Engineer: The site on this HEPN domain-containing protein from Paenibacillus mixes aromatic rings with charged and polar groups, mostly on helices. How does a nanobody cover the rings while keeping the polar groups satisfied?

The target sequence: MRYSEATKLLLKKSEGSFQSAKTDIENQIYDRAVSSLYYSAFQAVTAYMLHKEIRSKSHTQVRSFVNNELIRPGLISIELGKMYNKLMDMRSDADYSDTVTFTKDQVERLFEKVREFNLSIRNII

The starting nanobody: DVQLQASGGGSVQAGGSLRLSCVASQNIDFFFGMGWYRQVPGSQRERVALITDGKTKYAGSVEGRFTISRDNAKNSIYLQMNNLKPEDSAVYYCRASDEHYYWGQGTQVTVSS

Analyst: That depends on the shape and charge of each side chain. All structures and binding effects here are model predictions, and experiments might disagree. Numbering is sequential along each chain, with no antibody scheme.

Engineer: What does F32->R do in the binder's CDR1?

Analyst: It brings a large predicted loss. The parent's F32 rests against target Y38, H59, M88, R91 and S92. The variant has no reliable placement, but trading a ring for a positive charge beside target R91 is plausibly costly.

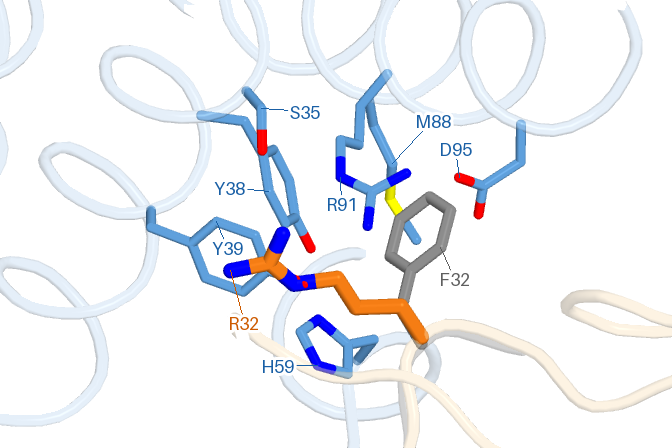
F32->R overlaid on the parent's pose near target Y38, H59 and R91, with the old side chain gray, the new orange and the target blue. Each close-up shows one of several predicted models, with close polar atoms joined by dashes; the description keeps to bonds found in a majority of the models.

Engineer: And D53->Q/D98->Q, in CDR2 and CDR3?

Analyst: This variant is predicted to bind worse. Binder D53 forms a salt bridge with target R63 and a hydrogen bond with T60, while binder D98 bonds through its backbone to Y39 and R91. Neutral glutamine cannot keep the salt bridge, though the uncertain pose leaves the cause open.

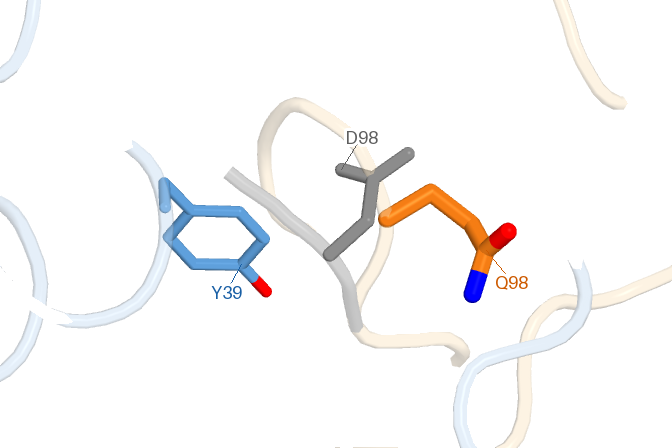
D98->Q overlaid on the parent's pose beside target Y39.

Engineer: What about F32->L/T56->V?

Analyst: A predicted loss. Leucine reaches only target H59 and R91, so hydrophobicity alone seems not to replace the ring. In CDR2, valine also drops T56's faint contact with target Y96.

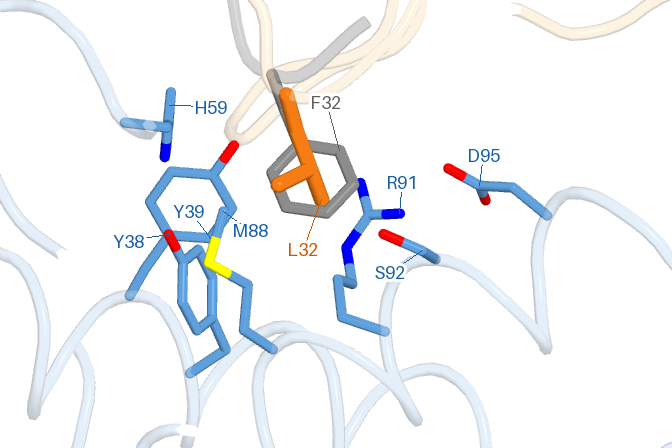
F32->L among target Y38, H59, M88 and R91.

Engineer: How does L50->D/D98->T/E99->L fare?

Analyst: It is predicted to bind far worse, with no dependable pose. Binder L50, in CDR2, lies against target D95 and Y96, so aspartate would put acid beside acid. In CDR3, leucine cannot make E99's salt bridge to target K13 or its hydrogen bond to Q43. Any of the three replacements could contribute.

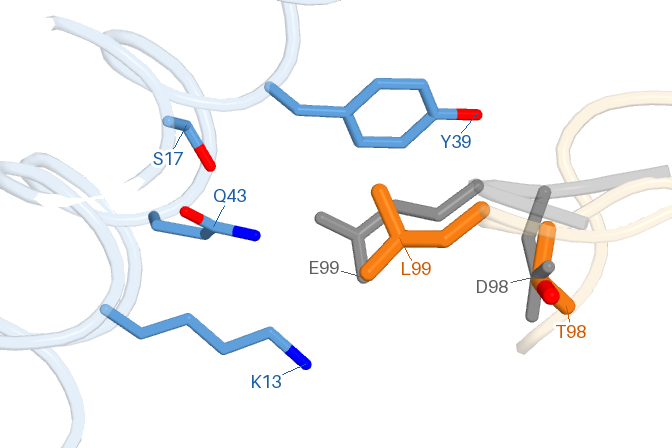
E99->L and D98->T overlaid on the parent's pose near target K13, Y39 and Q43.

Engineer: Take D29->N/T52->G/K55->R, across CDR1 and CDR2.

Analyst: This is a predicted gain, and all three enter the parent. T52's hydrogen bonds to target S92 and Y96 give way to a glycine backbone bond to Y96. R55 trades lysine's salt bridge with target D89 for a bond to S92 and packing on Y96, while N29 only grazes the target. Removing threonine's side chain may let CDR2 settle around Y96, but no replacement is isolated.

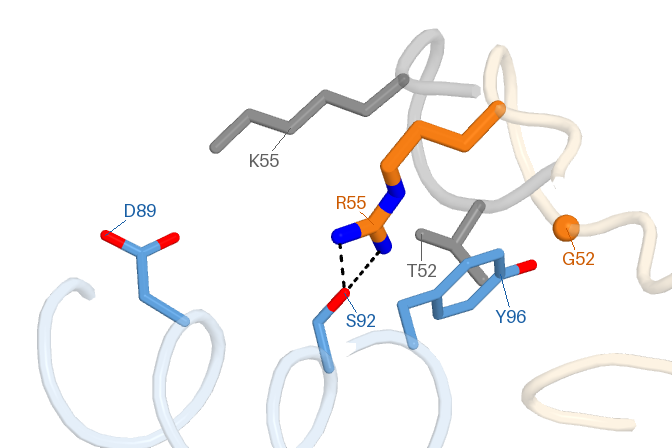
K55->R and T52->G near target D89, S92 and Y96.

Engineer: What comes of F30->W/G33->A in CDR1?

Analyst: The pair is predicted to bind better and is carried forward. W30 keeps the backbone bond to target H59, and its larger ring reaches F42. Alanine's methyl meets target Y96, where glycine had no stable contact, and the binder's framework R47 regains its hold on that tyrosine. Both replacements plausibly help by covering aromatic surface.

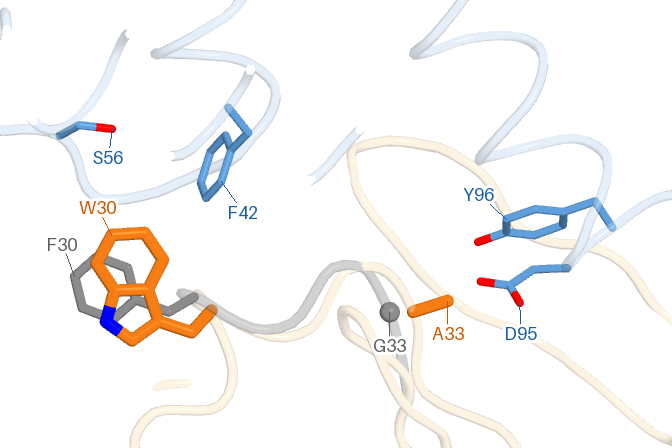
F30->W and G33->A with target F42, D95 and Y96.

Engineer: And R55->K, restoring the starting residue?

Analyst: Another predicted gain, so the parent now has K55. Lysine bonds to target S92 and lies against Y96 just as arginine does, so the local contacts don't explain it. Elsewhere, binder W30 gains target Y39 and N29 settles against target K57, while two other contacts lapse. The earlier triple's benefit may therefore owe more to N29 or G52.

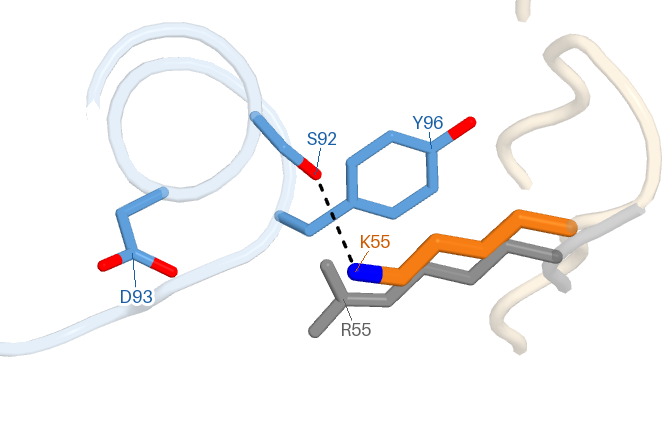
R55->K beside target S92, D93 and Y96.

Engineer: What happens with S97->R in CDR3?

Analyst: The predicted loss is large. The binder's small serine hydrogen-bonds to both target R91 and D95. Arginine could in principle pair with D95, yet no credible pose emerges, suggesting too little room.

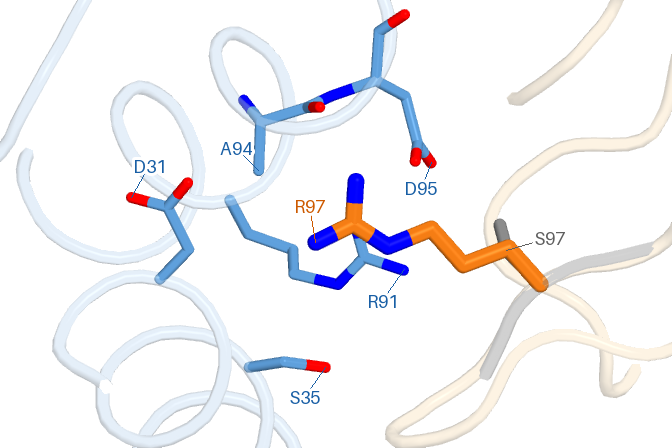
S97->R overlaid on the parent's pose near target S35, R91 and D95.

Engineer: How about F32->M/E99->P?

Analyst: That variant is predicted to bind far worse. Methionine keeps target Y38, H59 and R91 but loses M88, S92 and a backbone bond to Y39. Proline still touches Y39 but lacks E99's hydrogen bond to target S17. Binder W30 and F31 lose contacts too, suggesting that CDR1 loosens.

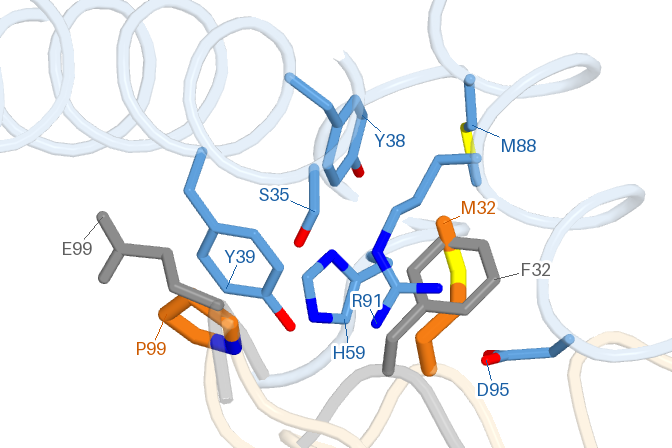
F32->M, from the F32->M/E99->P variant, among target Y38, H59, M88 and R91.

Engineer: And F31->K/K57->D, in CDR1 and CDR2?

Analyst: A large predicted loss, with the placement unresolved. Binder K57 lies along target Y96, bonds to its backbone and forms a salt bridge with target D98, which aspartate would probably repel. Binder F31 makes a backbone bond to target H59, and its replacement may share the blame.

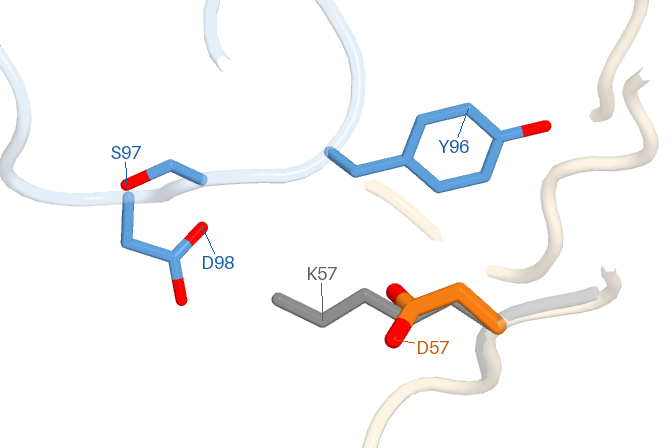
K57->D overlaid on the parent's pose near target Y96, S97 and D98.

Engineer: What does F32->V/I51->R give?

Analyst: It is predicted to bind far worse. Short, branched valine retains only target H59, and binder W30 and F31 again lose contacts. In CDR2, R51 merely brushes target Y96, as isoleucine does. The missing ring is the likelier cause, although arginine could disturb the binder's own fold.

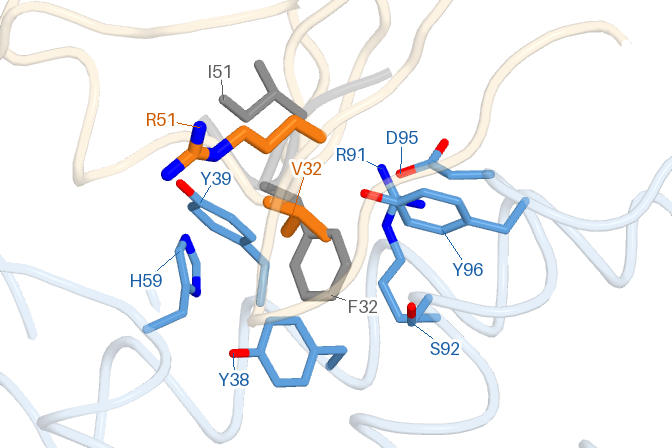
F32->V and I51->R with target Y38, H59, R91 and Y96.

Engineer: What about the opposite charge from before, S97->E?

Analyst: This too is a large predicted loss, without a trustworthy pose. Glutamate might suit target R91 but would crowd the acidic D95. Since both charges lose, serine's small size and paired hydrogen bonds probably matter most.

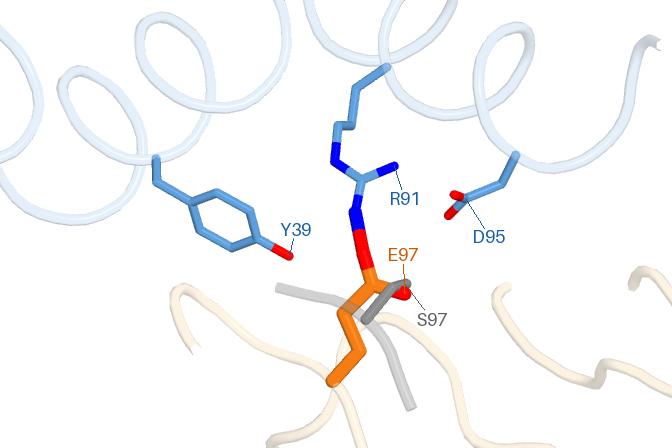
S97->E near target Y39, R91 and D95.

Engineer: And F31->W/I51->V/S97->K?

Analyst: The variant is predicted to bind far worse, and its placement is uncertain. Lysine is another long, charged substitute for the serine that bridges target R91 and D95. That fits the pattern, but the effects of W31 and V51 cannot be separated from it.

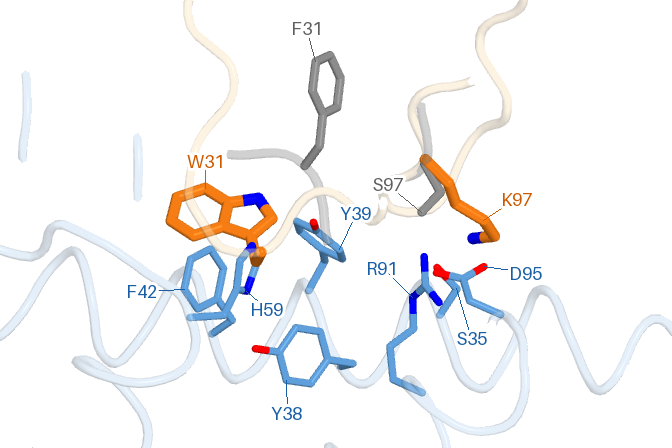
S97->K and F31->W overlaid on the parent's pose near target F42, H59, R91 and D95.

Engineer: How does F32->R/L50->D/I51->L turn out?

Analyst: A predicted loss, in a different pose. Binder R32 leaves the phenylalanine's pocket to bond with target S17 and lie against Y39. Binder D50 abandons target D95 and Y96 for a salt bridge with the target's own R32, which L51 grazes. These new polar pairs apparently don't repay the lost packing.

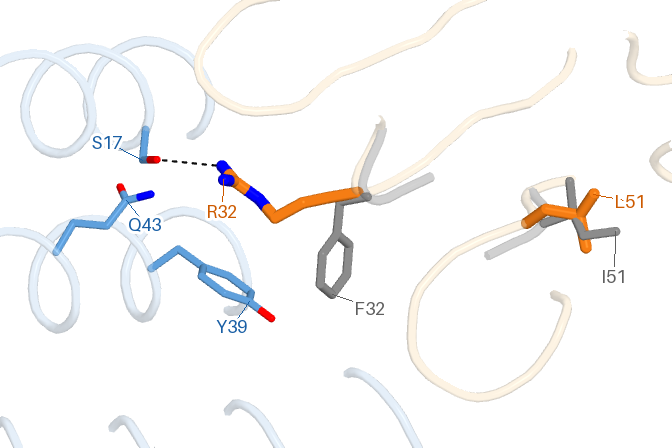
F32->R and I51->L near target S17, Y39 and Q43, with the parent overlaid on the new pose.

Engineer: What about F32->M/D98->N?

Analyst: Predicted binding is far worse. Methionine again misses target M88 and the backbone bond to Y39, and binder W30 and F31 lose the same contacts as before. Binder N98 keeps target Y39 and R91 but drops a backbone bond to S35. The recurring pattern suggests F32 braces its loop, though both methionine variants carry a second replacement.

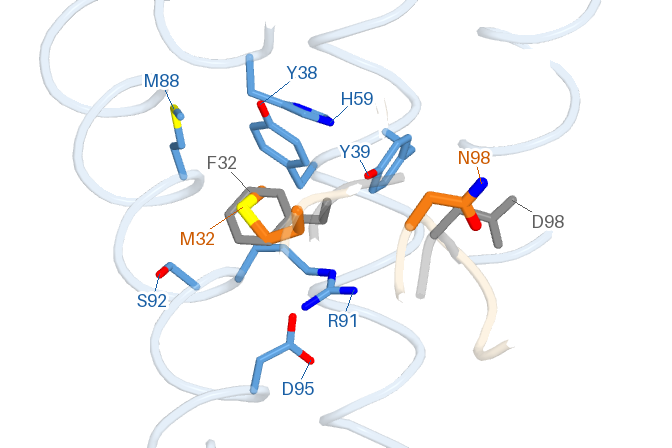
F32->M and D98->N with target Y39, H59, M88 and R91.

Engineer: And Y101->F in CDR3?

Analyst: It is predicted to bind worse. Only a hydroxyl is removed, but that group hydrogen-bonds to target D95, and the bare ring hardly reaches it. The bond evidently contributes.

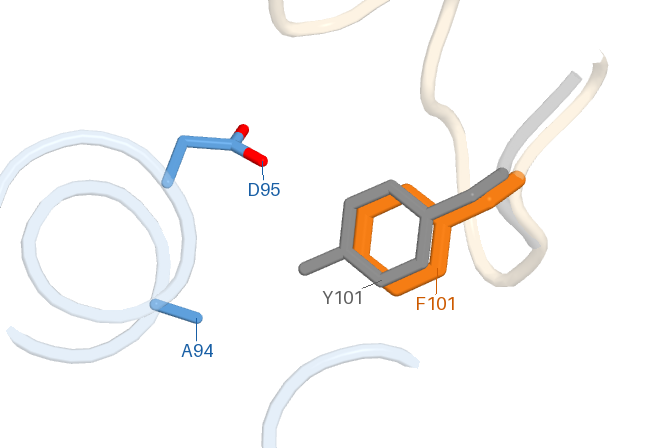
Y101->F beside target A94 and D95.

Engineer: What does I51->T do?

Analyst: Predicted binding is essentially unchanged, and the parent keeps isoleucine. Either side chain just skims target Y96. Binder D53 loses some contacts, and binder K57 loses its salt bridge to target D98, without evident cost.

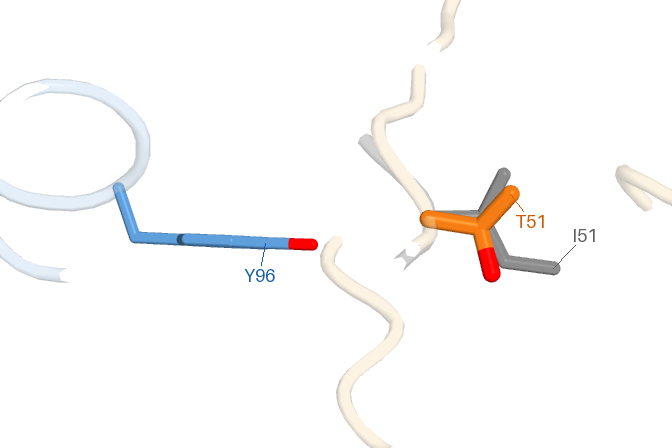
I51->T near target Y96.

Engineer: Which design is best overall?

Analyst: The one carrying D29->N/F30->W/G33->A/T52->G, with position 55 back at lysine. It is predicted to bind far better than the start, and its modelled interface is confident.

Its sequence: DVQLQASGGGSVQAGGSLRLSCVASQNINWFFAMGWYRQVPGSQRERVALIGDGKTKYAGSVEGRFTISRDNAKNSIYLQMNNLKPEDSAVYYCRASDEHYYWGQGTQVTVSS

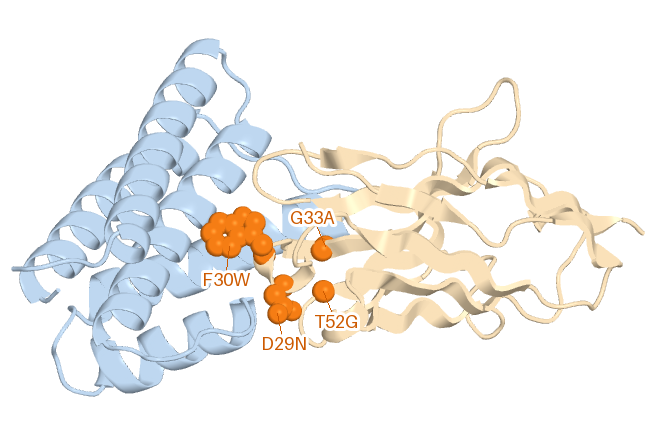
The final complex, with the target pale blue, the binder pale orange and side chains that differ from the start as orange spheres.

Engineer: So what does this target want from a binder?

Analyst: The predictions favor aromatic rings in CDR1: phenylalanine at 32 among target Y38, H59, M88 and R91, and tryptophan at 30 against Y39, F42 and Q43. Around target Y96, they favor small residues at binder 33 and 52, leucine at 50, lysine at 55 and 57, and framework R47, although several of these are judged only in combination. Target D95 is best served by the hydroxyls of binder S97 and Y101, alongside a salt bridge from binder R95.

They disfavor long, charged side chains at binder 97 and removing the hydroxyl at 101. Every variant lacking F32 also loses, as do the combinations that put acids at binder 50 or 57, or that replace binder D53, D98 or E99.